# Mutating a minibinder against a putative pterin-4-alpha-carbinolamine dehydratase

The surface this binder covers has two neighboring parts: a beta sheet with an edge strand available for backbone pairing, and a helix bearing both nonpolar and charged side chains. Aromatic residues sit in the loops nearby. The target is a putative pterin-4-alpha-carbinolamine dehydratase from a Thorarchaeota archaeon, and the binder has 88 residues.

Target sequence: MNKAKDMLGEVEGWELHEEDEPHIEKEFKFDDFAEAMKFVNKVADLAEEEGHHPDICIHWNEVELTLWTHAIGGLHKNDFIVAAKIDEIDI

Starting binder: DNNSPALRKAKESGYIHLVFQAVDGLPRFNILDKGEIVFVADLTIKQWKALLKLSETFTSKEEHEKAMEEFAKMSPEEFKKFLDKLIQ

Predicted structure:
Amino acid sequence: MNKAKDMLGEVEGWELHEEDEPHIEKEFKFDDFAEAMKFVNKVADLAEEEGHHPDICIHWNEVELTLWTHAIGGLHKNDFIVAAKIDEIDI
Amino acid sequence: DNNSPALRKAKESGYIHLVFQAVDGLPRFNILDKGEIVFVADLTIKQWKALLKLSETFTSKEEHEKAMEEFAKMSPEEFKKFLDKLIQ
């Protein structure tokens, strides 16, 4: 977890949660569903390129991305690498 | 699968949620209504992208919710065949 807190400083707006399997999450809000889904499509393309996929929760115009590594039940460096690349997606 | 952080958070909401879980690098599509999983389908990457592209066409919250209700009435196999027709 100490290394996770260090890596958290290299991404913007992601929240660290420790109680429900260690994970990071970030919420994105859009004008409408169409714009939200355009973003989700870009995230899907990035996840394919990286070989690492977030959990994606969609409630109309609100998208929440959750990154964690299932195989270890927690956070890995790759979670933060993908988070940083998601931060680079223009919305 | 049912214990992911994203699913737990969606279960606390009183609204319809779409949750895509990454299961061994493949998307598991869940529709939740009032904290209950009412539909599950394990999609290929192509089927997943087709669903996301279709979802861009919904113009209102009511249209989105009605579509999700219709998807939940299908079997997972019927749903995947429906998506396959969109992939062309």
């Amino acid at each position: 977890m100490n290394k996770a807190k260090d890596m958290l400083g290299e991404v913007e707006g992601w929240e660290l949660h420790e109680e429900d399997e260690p994970h990071i999450e970030k919420e994105f809000k859009f004008d409408d569903f169409a714009e939200a889904m355009k973003f989700v499509n870009k995230v899907a393309d990035l996840a394919e390129e990286e070989g690492h996929h977030p959990d994606i929760c969609i409630h109309w115009n609100e998208v929440e991305l959750t990154l964690w590594t299932h195989a270890i039940g927690g956070l890995h460096k790759n979670d933060f690498i993908v988070a940083a690349k998601i931060d680079e997606i223009d919305i | 699968d049912n214990n992911s952080p994203a699913l737990r958070k969606a279960k606390e909401s009183g609204y319809i949620h779409l949750v895509f879980q990454a299961v061994d690098g493949l998307p598991r599509f869940n529709i939740l209504d009032k904290g209950e999983i009412v539909f599950v389908a394990d999609l290929t990457i192509k089927q997943w992208k087709a669903l996301l592209k279709l979802s861009e066409t919904f113009t209102s919250k009511e249209e989105h919710e009605k579509a999700m209700e219709e998807f939940a009435k299908m079997s997972p196999e019927e749903f995947k065949k429906f998506l396959d027709k969109l992939i062309q």

The binder's first strand pairs with target I56 and I58, its first helix lies on the sheet, and its second helix runs along the target helix. All structures and binding outcomes here are computed, not measured. Each mutant is made from, and compared with, the best design so far, called the parent.

## Y15→H/K49→H/H64→Q

Carrying these mutations, the binder forms a predicted interaction that matches the parent's. Loop residue 15 largely lets go of target H59, and position 49 in the second helix loses its salt bridge to target D45. In the third helix, Q64 rests against target F33 and W60 as the histidine does. Neither lost contact appears essential. The parent stays.

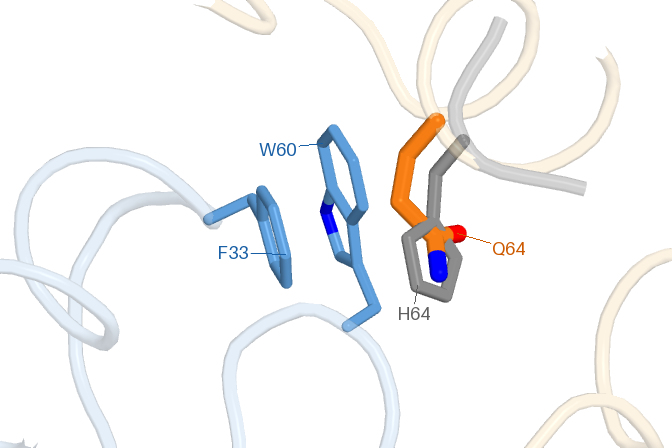
H64→Q beside target F33 and W60, with the old side chain gray, the new one orange and target residues blue. Throughout, dashed lines are the polar contacts of just the one model drawn; only those that persist from model to model count as bonds in the text.

## K9→L/F20→W

This pair spares predicted affinity. Leucine in the first helix cannot keep the lysine's salt bridges to target E25 and E64. On the pairing strand, W20 retains the backbone hydrogen bond and packing with target I56 but loses target I58, while binder P5 picks up target T66. Neither mutation is kept.

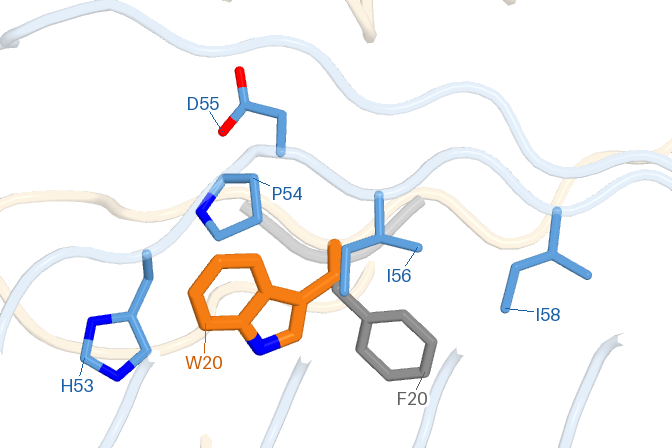
F20→W with target H53, P54, D55, I56 and I58.

## P27→I

The P27→I mutant is predicted to bind far more tightly than the parent. The contacts do not explain why: this second-strand position goes from no steady contact to grazing target H53, and binder A22 loses a backbone hydrogen bond to target D55. Proline lacks an amide hydrogen and often disrupts strands, whereas isoleucine suits them, so the gain may come from a better-formed binder sheet. This mutant becomes the parent.

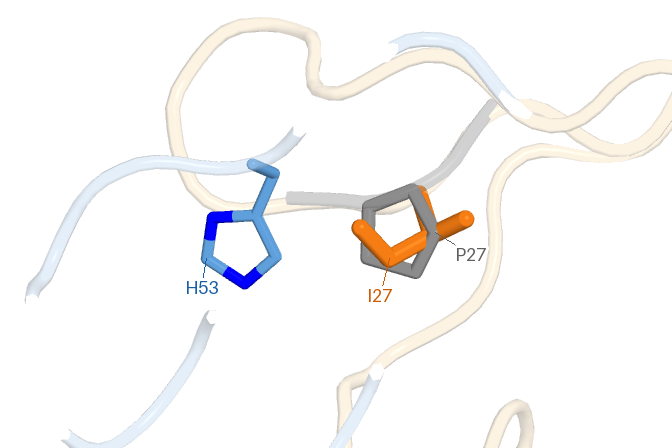
P27→I near target H53.

## Y15→G/S55→L

In the model, this mutant looks like an improvement. Position 55 in the second helix meets target F33 and M37 before and after, but leucine offers them much more nonpolar surface than serine. That is a plausible cause, though it cannot be separated from the glycine, which gives up most contact with target H59. Binder L18 also loses packing against target F33 and I58. Both mutations are carried forward.

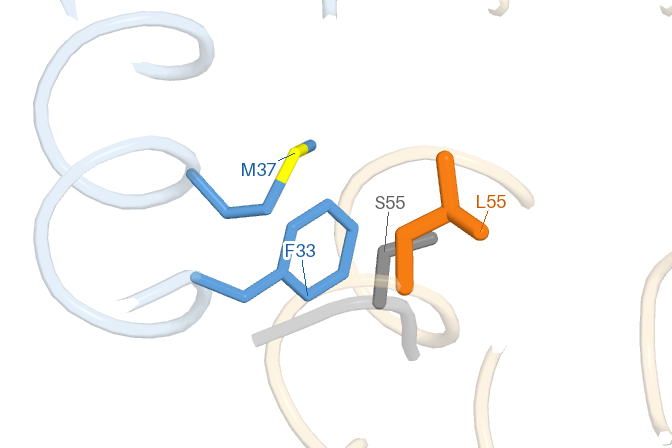
S55→L against target F33 and M37.

## S60→I

Relative to the parent, S60→I seems to leave modelled complex formation unaffected. Either side chain only brushes target W60 from this binder loop, so the added nonpolar surface probably has little to bury against. Serine stays.

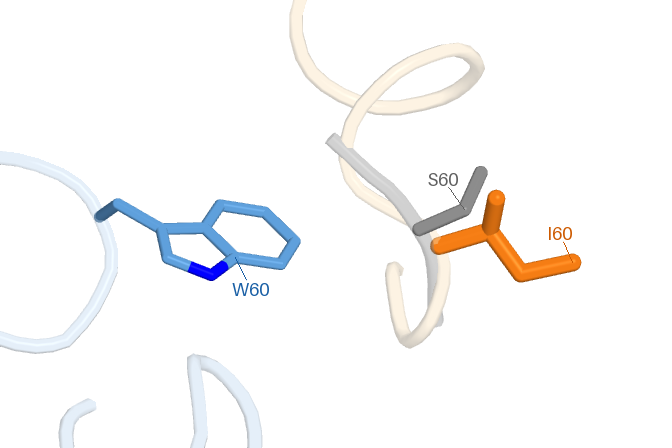
S60→I near target W60.

## L18→F/I45→E/L52→H

With these mutations, the predicted interaction is far weaker than the parent's. F18 keeps its backbone bond to target I58 and reaches target F33. In the second helix, however, E45 brings a negative charge close to target E48, and H52 sets a polar ring against target M37 and V40, albeit with a hydrogen bond to target N41. Binder W48 loses target H53, and binder K49 its salt bridge. Repulsion and poorer nonpolar packing may both contribute. The parent stands.

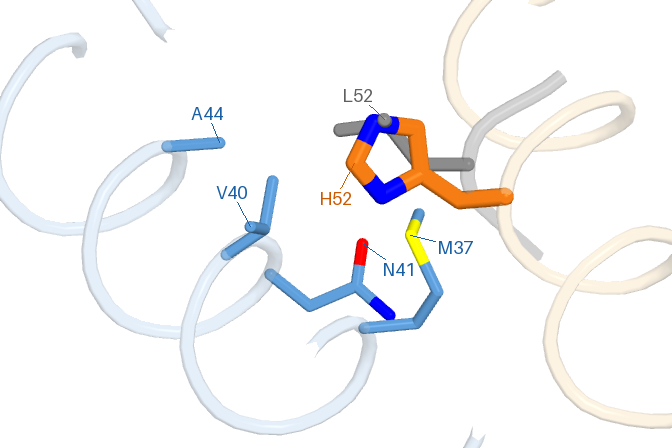
L52→H among target M37, V40, N41 and A44.

## I45→N/L55→I

This pair compromises predicted affinity. N45 stays against target E48 and adds a hydrogen bond to it, I55 still meets target F33 and M37, and binder E56 slips off target K38. Beta-branched isoleucine may suit the helix less well than leucine, and asparagine is also a poor helix former, so either could be responsible. Both are dropped.

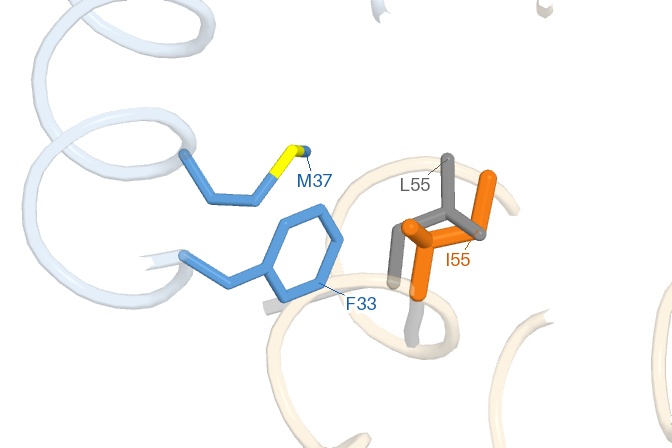
L55→I against target F33 and M37.

## R8→A/K9→R

This mutant is expected to bind about as tightly as the parent. Position 8 loses its contact with target D20, and R9, although still positive, holds neither salt bridge to target E25 and E64. Such pairs often contribute little when water competes for them, which may apply here. The parent is unchanged.

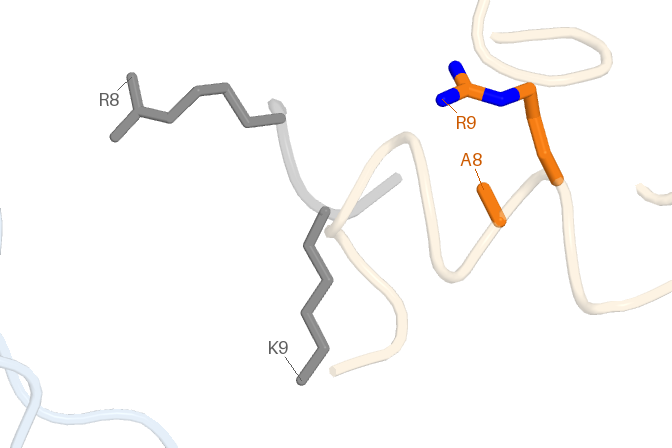
R8→A and K9→R, with the old binder laid onto the new pose and no target residue close enough to draw.

## R8→H

As predicted by the model, R8→H looks like a wash. Histidine lies against target D20 as arginine does and adds a hydrogen bond, which may merely replace one to water. Arginine stays.

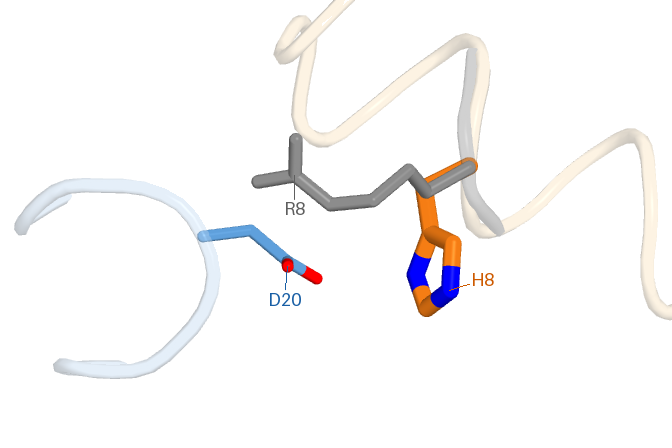
R8→H beside target D20.

## P5→W

P5→W seems to make no difference to predicted complex formation. In the first helix, proline sits against target H23 and W68. Tryptophan trades target W68 for D20 and T66 and hydrogen-bonds to target H23, while binder K9 loses its salt bridge to target E25. Gains and losses may cancel, and proline is retained.

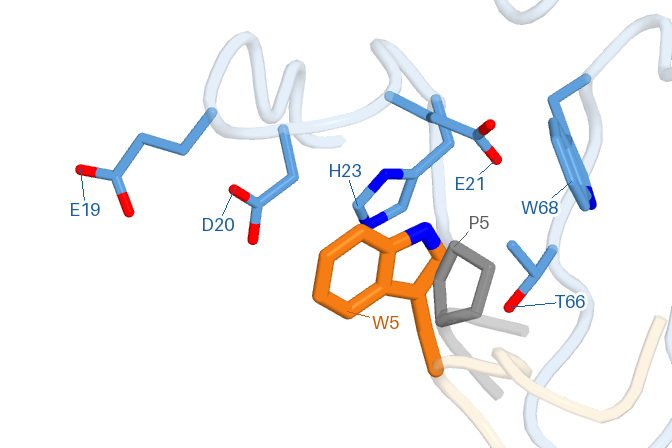
P5→W with target D20, H23, T66, W68 and their neighbors.

## R8→K

Carrying R8→K, the binder matches the parent in computed interaction strength. Lysine turns simple contact with target D20 into a salt bridge. Alongside the alanine and histidine results, this suggests that position 8 has little influence. The mutation is not kept.

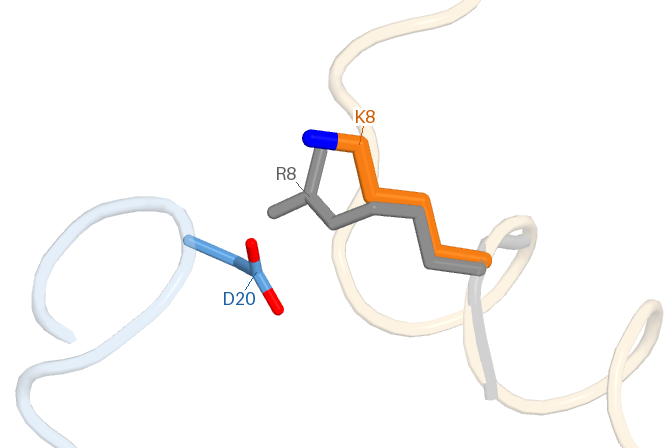
R8→K beside target D20.

## A6→I/H17→A

These mutations leave predicted affinity much as it is. I6 extends the first helix's reach from target D55 to I56 and C57, and binder A22 regains its backbone bond to target D55. On the pairing strand, A17 gives up the histidine's packing against target C57 and H59. One change may offset the other, and the parent stays.

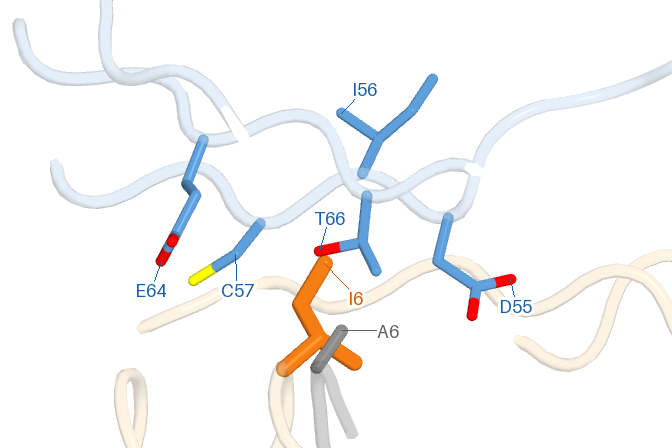
A6→I among target D55, I56, C57, E64 and T66.

## I16→R/K49→Y/K53→R

This mutant is predicted to bind more tightly than the parent. Y49 replaces the salt bridge to target D45 with packing against target A44 and E48, plus hydrogen bonds to target D45 and the backbone at A44 and D45. Position 16, previously a glancing contact, gains a backbone hydrogen bond with target H59, while position 53 still only skims target N41. The tyrosine's broader fit and the extra bond from the strand are both plausible causes. All three mutations enter the parent.

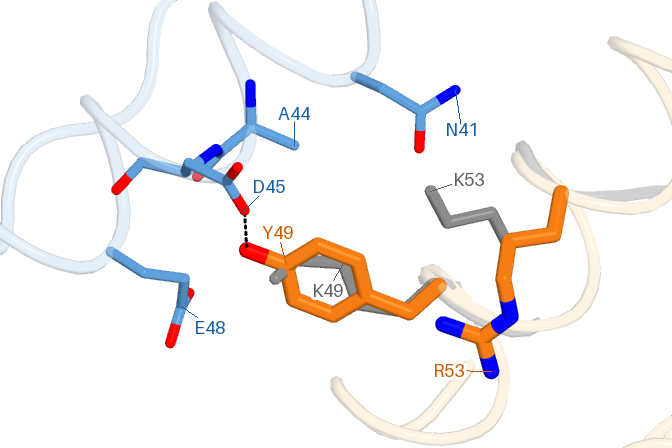
K49→Y and K53→R along target N41, A44, D45 and E48.

## P5→V/H64→F

This mutant looks like a draw in the predictions. V5 keeps target H23 but loses target W68, and F64 covers target F33 and W60 as histidine does. Binder R8 gains a salt bridge to target D20. Both mutated positions appear tolerant, and neither change is adopted.

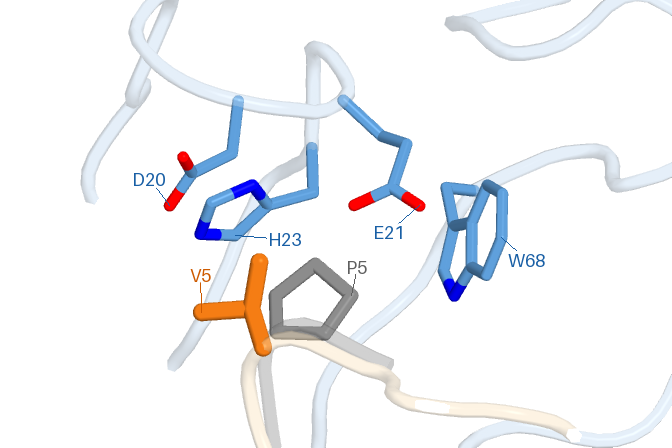
P5→V with target D20, E21, H23 and W68.

## E56→W

Relative to the parent, E56→W seems neither to favor nor to disfavor modelled complex formation. Glutamate in the second helix already lies against target M37 and K38. Tryptophan adds target A34 and N41, with a hydrogen bond to the A34 backbone. The contacts do not explain why the wider footprint brings no gain. Glutamate stays.

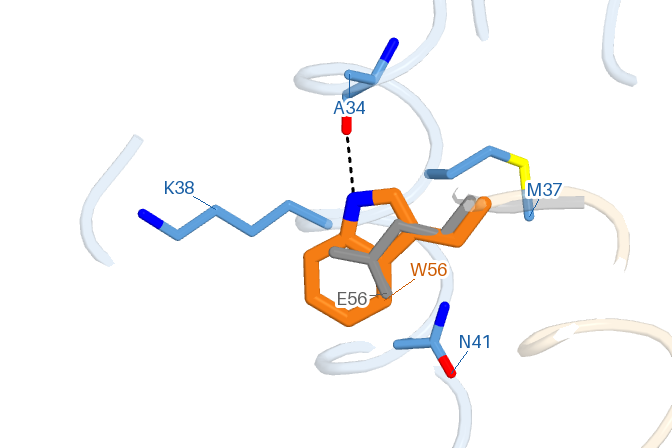
E56→W along target A34, M37, K38 and N41.

## L55→K/F58→D/K61→E

With these mutations, the binder forms a weaker predicted interaction than the parent. The partners are unchanged: K55 meets target F33 and M37, loop residue D58 meets target F33, and third-helix E61 meets target W60. The likely cost is chemical, since charges replace two nonpolar side chains on a hydrophobic patch, though no single mutation can be blamed. None is kept.

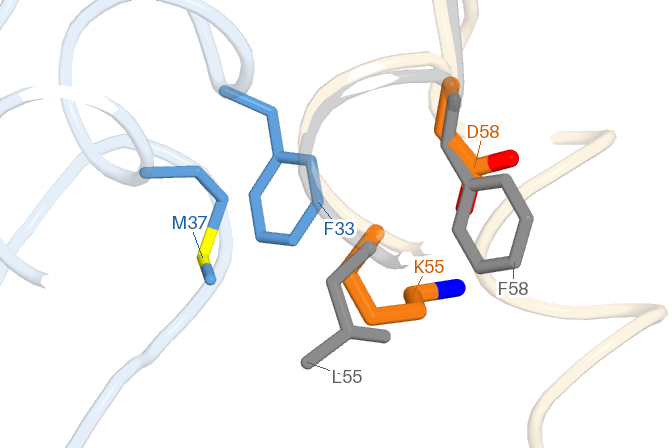
L55→K and F58→D against target F33 and M37.

## The best design: Y15→G/I16→R/P27→I/K49→Y/K53→R/S55→L

This design is predicted to bind far better than the starting binder, and its interface is modelled with confidence.

Final sequence: DNNSPALRKAKESGGRHLVFQAVDGLIRFNILDKGEIVFVADLTIKQWYALLRLLETFTSKEEHEKAMEEFAKMSPEEFKKFLDKLIQ

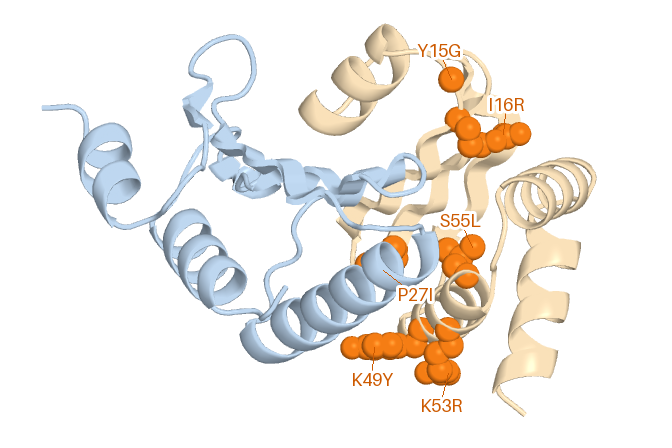
The whole final complex, with the target pale blue, the binder pale orange and side chains that differ from the start as orange spheres.

## What this target wants from a binder

The predictions favor a binder that pairs with the target's edge strand, here through the backbones of binder L18 and F20 at target I58 and I56. They strongly favor isoleucine over proline at binder position 27, probably because it supports the binder's own sheet.

Along the target helix, they favor nonpolar side chains: binder L52, L55 and F58 over target F33, M37 and V40, and binder I45 beside target E48. Aromatic binder W48 and Y49 cover target A44, with the tyrosine also supplying hydrogen bonds. Most of these preferences are inferred from combined mutations.

The predictions argue against an acidic residue next to target E48, and against polar or charged groups on the hydrophobic patch. Binder positions 5, 8, 9, 56, 60 and 64 tolerate the substitutions tried, and extra contacts there bring no predicted gain.